The surface we are looking at is part helix and part loop, with a little strand, and it mixes charged side chains with nonpolar ones. It belongs to a DUF4878 domain-containing protein from Chitinophagaceae, and our sequence may be just one domain of that protein.

Here is the target: MKKLALLLVASLPLFWACNSNDETSAQQGENDIDAARMFIRSALDGKWKDARRLIVQDPVNVEDLETAERMADRRDALTQRNYREAQITIHDTRKVGDSVSIVTYSNTFKKQKDSVKVVRVGSQWLVDLKYSFPNTNAVQQ

And here is our starting design, a helical minibinder of 83 residues: NNAEVVRELAEESRELAEEIRELLAERFGPGELADEREELSEYERAIDEYDDQDDLIRLYFMLLHLKRRVEQAARERDDDDDD

None of these binders has been made or tested; every structure and binding effect is a prediction. The binder lays its third helix across the target, with its first helix alongside. In each round, a script makes one or more substitutions in the best design so far, which we call the incumbent.

## Round 1: E39R

With E39R, the binder is predicted to hold the target about as firmly as before. Glu39, on the binder's second helix, has no steady contact, and arginine only grazes the target's Asn137. The pose shifts and binder Leu9 reaches target Arg74, but there is no net gain, so we keep the starting design.

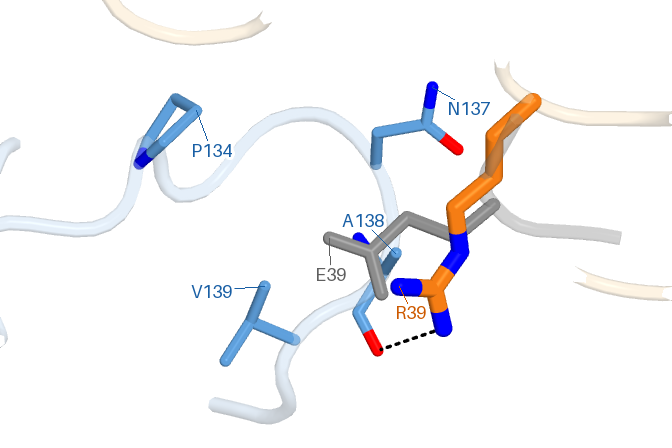
Close-up of E39R near the target's Pro134 and Asn137, with the old side chain gray, the new one orange and target residues blue. Each close-up shows one of several predicted models, with close polar atoms joined by dashes; a bond that most other predictions lack is treated as absent in the text.

## Round 2: R68N

For this binder, R68N is expected to hinder binding severely. Arg68, on the third helix, rests against the target's Val60 and forms a salt bridge with its Asp64. Asparagine is short and neutral, so it may supply neither the reach nor the attraction. That is an inference, since the variant has no reliable pose. We keep arginine.

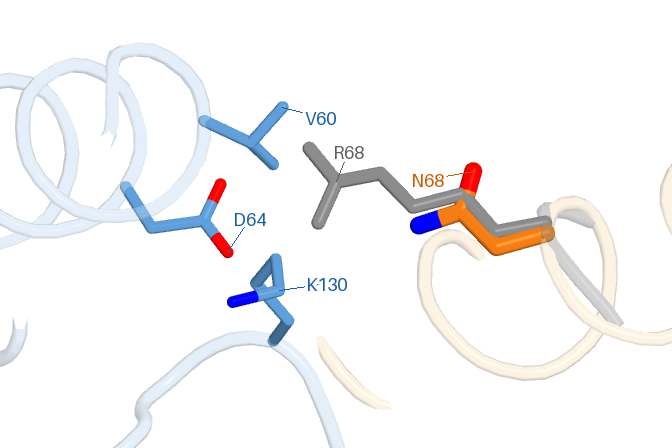
R68N superimposed on the earlier pose, beside target Val60, Asp64 and Lys130.

## Round 3: E36Q

Put simply, E36Q makes the modelled binder stick more tightly. This second-helix position trades an acid for a neutral amide, yet neither side chain steadily touches the target, so the contacts offer no explanation. The variant becomes our incumbent.

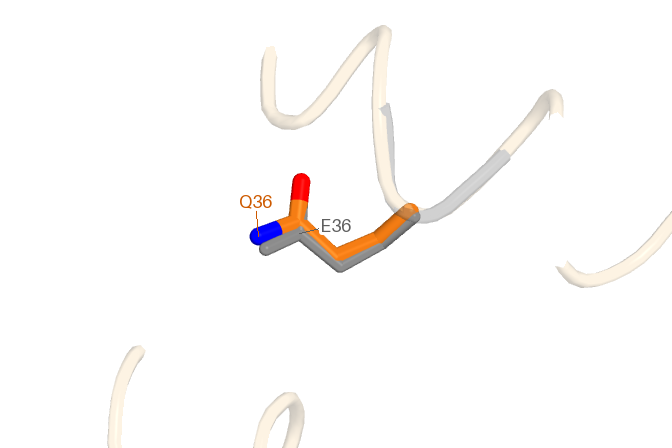
E36Q with the binders superimposed and no target residue near enough to draw.

## Round 4: D54E

The D54E variant's predicted engagement with the target intensifies. Near the start of the third helix, Asp54 forms salt bridges with the target's Arg75 and Lys110 and a hydrogen bond with its Tyr83. Glutamate gives up the Lys110 bridge, keeps the other bonds and packs against all these residues. Its extra methylene probably improves the fit while preserving the charge, even though binder Phe61 leaves target Asp64. We carry D54E forward with E36Q.

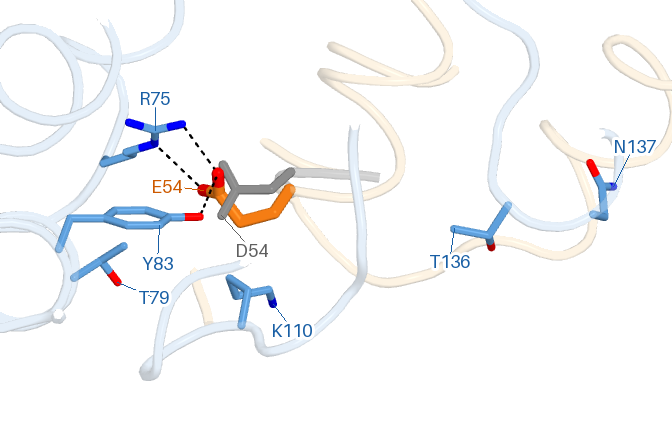
D54E among the target's Arg75, Tyr83 and Lys110.

## Round 5: H65Q

The H65Q variant may well bind less tightly than the incumbent, the prediction says. His65, on the third helix, hydrogen-bonds to the target's Asp64 and Ser132 and to the backbone at Leu129 and Ser132, while lying against the loop from Lys130 to Ser132. The pose moves, and glutamine merely brushes target Leu129 and Phe133. In this setting, the flexible amide apparently cannot hold the ring's network together. His65 stays.

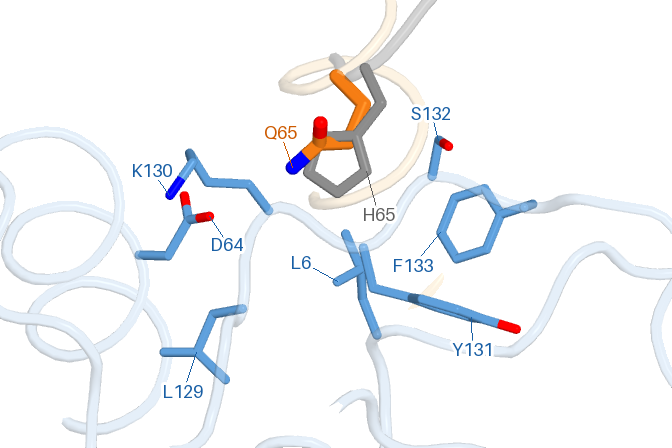
H65Q beside target Asp64 and the loop from Leu129 to Phe133.

## Round 6: L9F + E54R + D55S + R68K

Where L9F + E54R + D55S + R68K is made, predicted affinity falls steeply. In the incumbent, Leu9 sits against the target's Met71 and Arg74, Glu54 pairs with its Arg75, Asp55 skims its Gln112, and Arg68 bridges to its Glu63 and Asp64. Reversing the charge at position 54 is a plausible problem, but without a dependable pose we cannot divide the blame. We keep none of these.

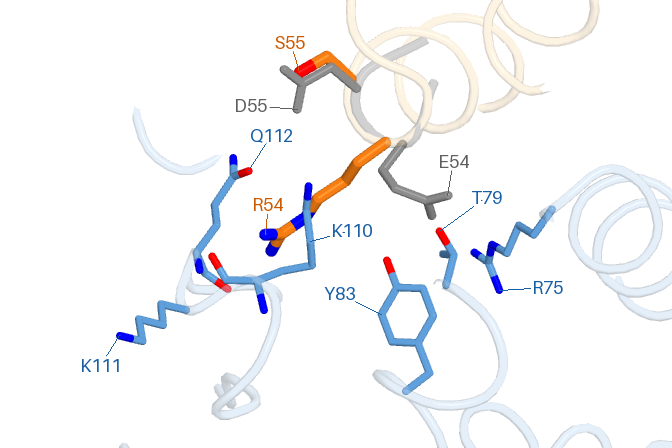
E54R and D55S superimposed on the earlier pose, near target Arg75, Tyr83, Lys110 and Gln112.

## Round 7: Y50S + E54Y + R58P + Y60R

With Y50S + E54Y + R58P + Y60R, the binder is predicted to hold on far less firmly. Its loop residue Tyr50 has no steady contact, but Glu54 and Arg58 pair with the target's Arg75 and Asp114, and Tyr60 covers its Met71. Those charge pairs become impossible, and proline tends to disrupt a helix. No trustworthy pose emerges to tell us which matters most, and the incumbent stands.

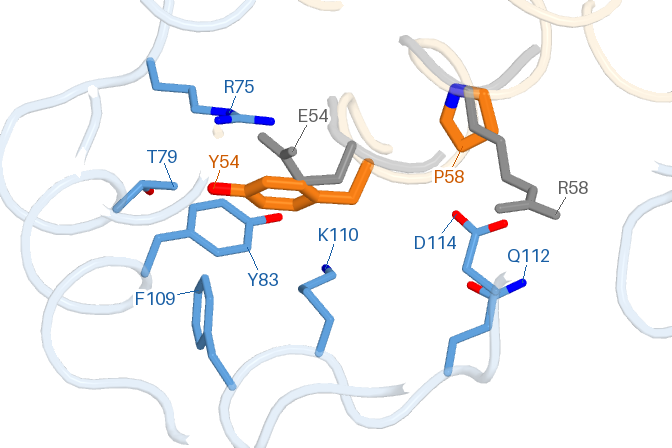
R58P and E54Y superimposed on the earlier pose, near target Arg75, Tyr83 and Asp114.

## Round 8: D55H

For this binder, D55H is computed to be roughly binding-neutral. Aspartate and histidine alike only skim the target's Gln112, which suggests that this third-helix position contributes little. Binder His65 loses contacts with target Tyr131 and Ser132, at no evident cost. We stay with Asp55.

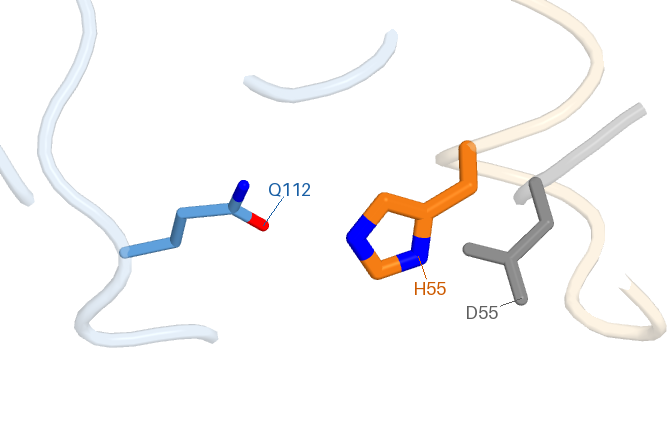
D55H next to the target's Gln112.

## Round 9: E8L

Put simply, E8L is expected to make the binder stick much less tightly. Glu8, on the first helix, forms a salt bridge with the target's Arg74; leucine has no charge to offer and finds no steady partner. Binder Gln53 also loses its hydrogen bond to the Arg74 backbone, and binder Glu54 stops packing against target Arg75. The acid seems to help secure this whole side, and we retain it.

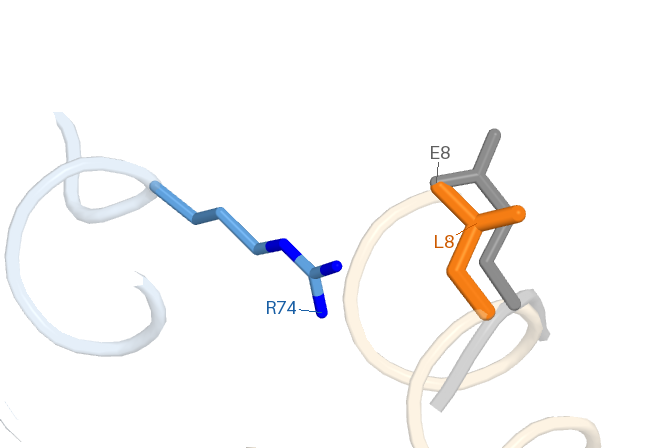
E8L and the target's Arg74.

## Round 10: F61L

The F61L variant's predicted engagement remains about steady. Phe61, midway along the third helix, lies on the target's Thr67 and Ala68, whereas leucine lies on its Asp64 and Thr67. As the pose shifts, binder Glu8 and Gln53 release target Arg74, but binder Asp52 and Glu54 gain hydrogen bonds around target Tyr83 and Asn107. A smaller nonpolar side chain appears workable here, perhaps through that compensation. The incumbent keeps Phe61.

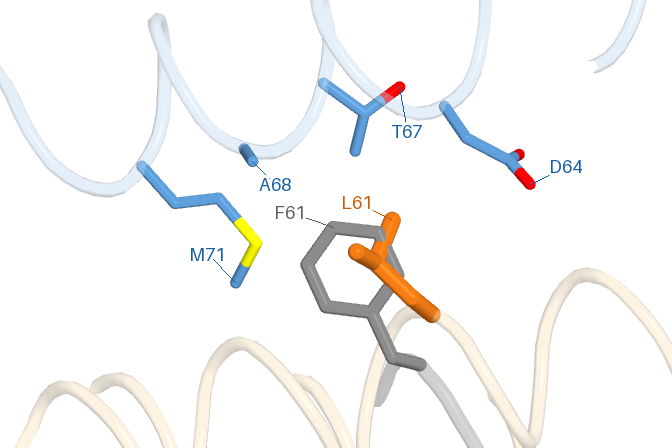
F61L against target Asp64, Thr67, Ala68 and Met71.

## Round 11: V5W + E54W + I57Y + R58N

The V5W + E54W + I57Y + R58N variant may well bind far less tightly than the incumbent, going by the prediction. Binder Val5 only grazes target Arg74, while Ile57 packs against target Met71. Large rings now replace both of these as well as Glu54, and the charges facing target Arg75 and Asp114 disappear. Crowding and lost salt bridges are both plausible, but the pose is too uncertain to say. We discard the set.

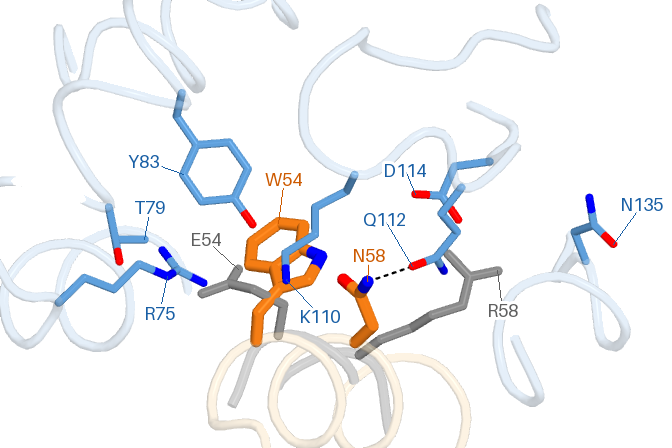
E54W and R58N near target Arg75, Tyr83, Lys110 and Asp114.

## Round 12: D52S

Where D52S is made, computed affinity slips. Asp52, in the loop before the third helix, forms a salt bridge with the target's Lys110, and neutral serine makes no lasting contact. The pose shifts, with neighbouring Gln53 and Glu54 losing contacts at target Arg74 and Arg75. The charge pair probably helps position this end of the helix, so Asp52 remains.

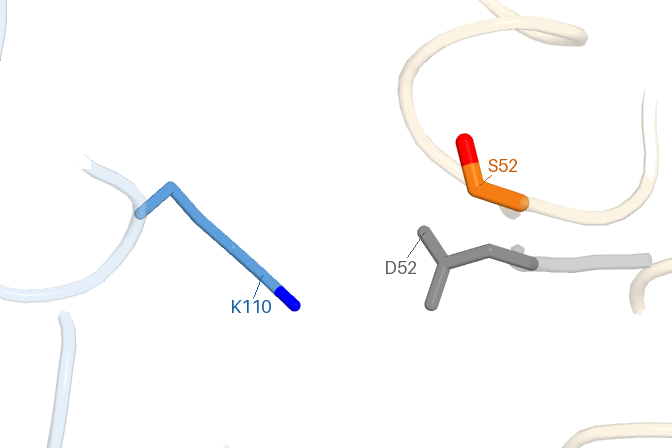
D52S opposite the target's Lys110.

## Round 13: F61E

With F61E, the modelled binder holds the target much less firmly. Glutamate leaves the target's Thr67 and Ala68 for its Phe133, and the binder resettles. Some new contacts form, but binder Arg58 loses target Asp114 and binder His65 loses the target's Leu129 backbone. Since leucine is tolerated, the likely trouble is a charge on a largely nonpolar patch, close to the target's acidic Asp64. Phe61 stays.

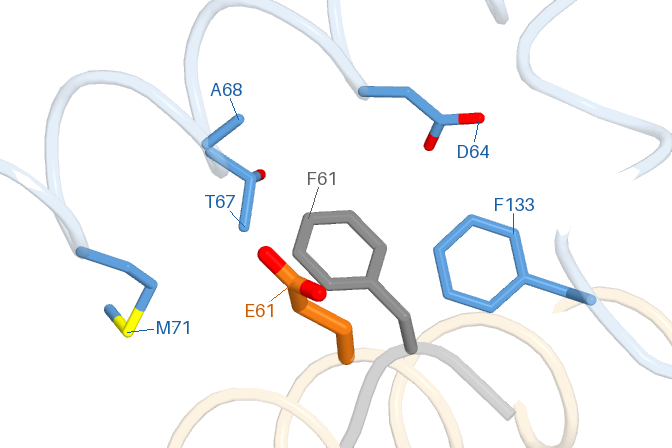
F61E among target Asp64, Thr67, Ala68 and Phe133.

## Round 14: E12D

For this binder, E12D is predicted to hinder binding. Glu12, a helical turn beyond Glu8, also forms a salt bridge with the target's Arg74. Aspartate has the same charge but makes no steady contact, presumably because it is too short. Binder Leu9 comes off Arg74 as well. We keep glutamate.

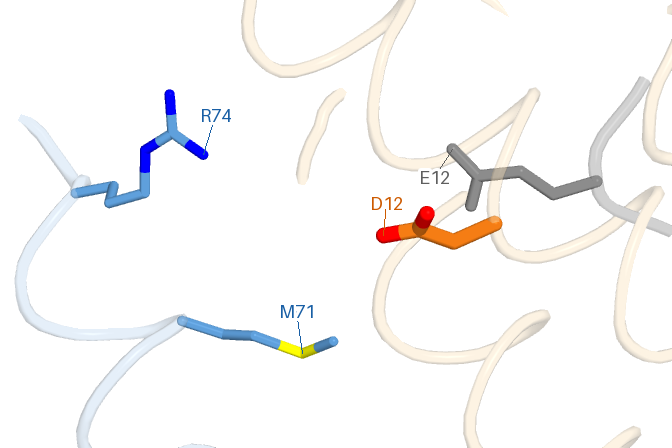
E12D near the target's Met71 and Arg74.

## Round 15: Y60F

Put simply, Y60F leaves the binder sticking about as before in the prediction. Either ring at this third-helix position rests on the target's Met71, despite a shift in pose. That suggests the ring does the work and the hydroxyl is dispensable. With nothing gained, Tyr60 stays.

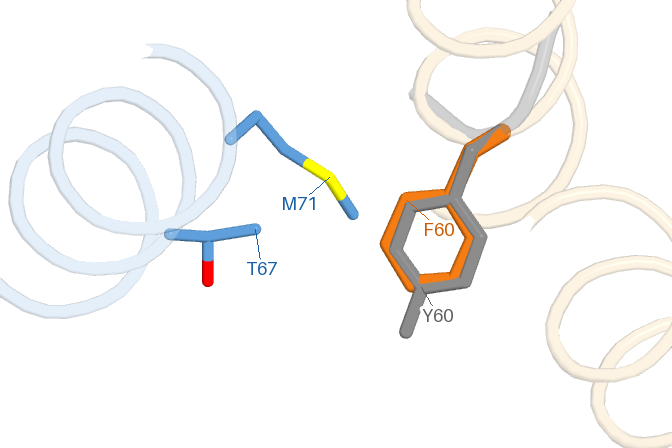
Y60F beside the target's Thr67 and Met71.

## Round 16: L64N

The L64N variant's predicted engagement fades sharply. Binder Leu64 has only a glancing contact with target Asp64, and asparagine has no steady one, which hardly explains so large an effect. Farther off, binder Gln53, Glu54 and Arg58 lose contacts with target Arg74, Arg75 and Asp114. Perhaps leucine supports the third helix, as asparagine is a poorer helix former. We retain Leu64.

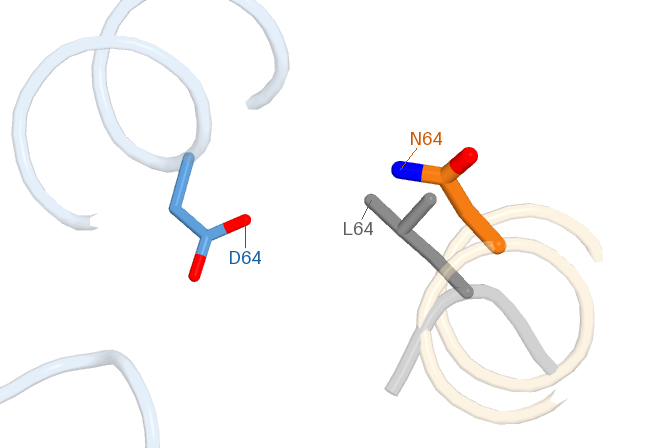
L64N facing the target's Asp64.

## Round 17: E54R

Taken alone, E54R may well make binding far weaker than the incumbent's, according to the model. Glutamate fits among the target's Arg75, Tyr83 and Lys110. Arginine abandons that site, probably repelled by its positive charge, and pairs with target Asp114 instead. The pose shifts, and binder Glu8, Leu9 and Gln53 lose their contacts with target Arg74. So this reversal could by itself account for round 6, although it does not clear the other substitutions there. Glu54 stays.

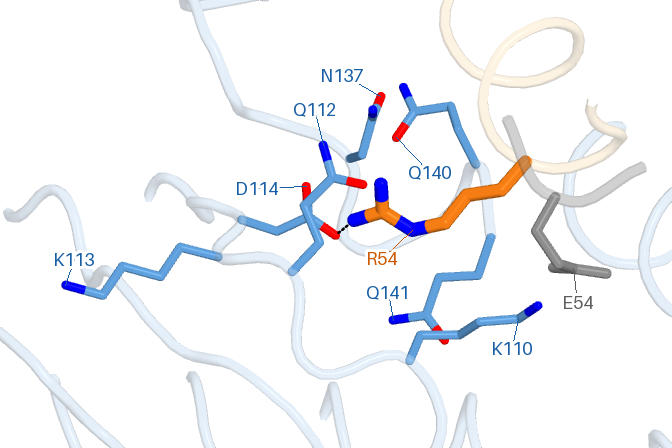
E54R near target Lys110, Gln112 and Asp114.

## Round 18: M62Q + H65Q + R68H + D81G

Where M62Q + H65Q + R68H + D81G is made, predicted affinity climbs. In a shifted pose, binder Gln62 keeps methionine's contact with target Pro134 but leaves Ser132. Binder Gln65 makes fewer bonds than histidine, yet holds the target's Leu129 backbone and packs against its Lys130 and Ser132. His68 trades arginine's salt bridges for a hydrogen bond to target Asp64, and packs against target Val60, Asp64 and Lys130. Position 81, in the binder's tail, has no steady contact either way.

Remember that H65Q alone is unfavorable, so its effect seems to depend on its neighbours. His68 may take over the bond to Asp64 that His65 provided, but we cannot credit any single substitution. All four go into the new incumbent.

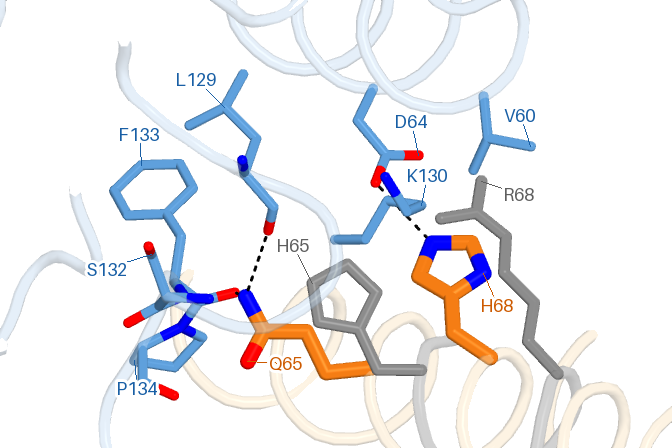
H65Q and R68H near target Val60, Asp64, Leu129, Lys130 and Ser132.

## Round 19: I57L + F61L + Q65H + R75H

With I57L + F61L + Q65H + R75H, the binder is predicted to hold the target far less firmly. Its Leu57 contacts target Ala68 in place of Met71, and its Leu61 leaves Ala68 for target Asp64 and Phe133, keeping Thr67. Binder His65 bonds to target Asp64 and the loop backbone, while binder position 75 loses a faint touch on target Tyr131. The pose shifts, and contacts with target Arg74 and Arg75 drop away. Leu61 and His65 are each tolerated in earlier settings, so I57L or the combination may be responsible. The incumbent stands.

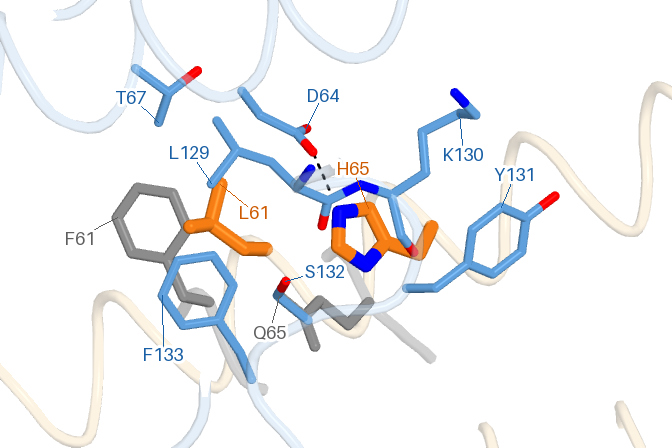
Q65H and F61L near target Asp64, Thr67, Leu129, Lys130 and Phe133.

## What the target wants

Our best design comes from round 18. It carries E36Q + D54E + M62Q + H65Q + R68H + D81G and is predicted to bind far better than the start, with a confidently modelled interface.

Here is its sequence: NNAEVVRELAEESRELAEEIRELLAERFGPGELADQREELSEYERAIDEYDDQEDLIRLYFQLLQLKHRVEQAARERDDDGDD

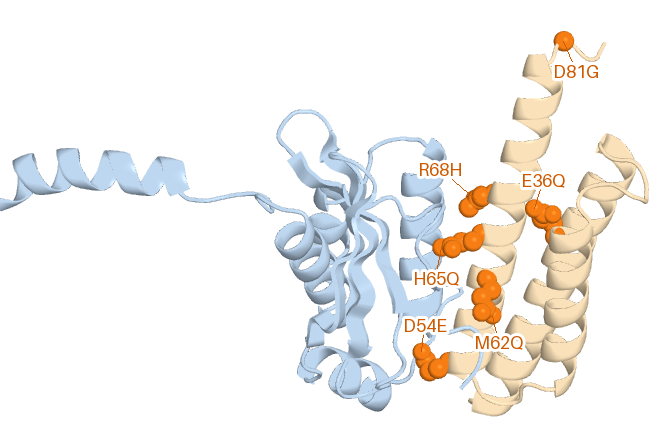
The whole final complex, with the target pale blue, the binder pale orange and side chains that differ from the start as orange spheres.

The predictions favor acids facing the target's basic residues: glutamates at binder positions 8 and 12 for Arg74, glutamate at 54 for the site formed by Arg75, Tyr83 and Lys110, and aspartate retained at 52. Length matters as well as charge, since glutamate beats aspartate at both 12 and 54. Binder Gln53 and Arg58 add links to the target's Arg74 backbone and Asp114, though neither is varied alone.

In the middle, the target's Thr67, Ala68 and Met71 are covered by binder Leu9, Ile57, a ring at 60 and phenylalanine or leucine at 61, with Leu64 best kept alongside. Toward the target's Asp64 and its loop from Leu129 to Pro134, the models favor side chains that both pack and hydrogen-bond, with Gln62, Gln65 and His68 supported only as a group.

What they advise against is arginine at binder position 54, an acid at 61, asparagine at 64 or 68, glutamine at 65 by itself, and removing the charge at 8 or 52.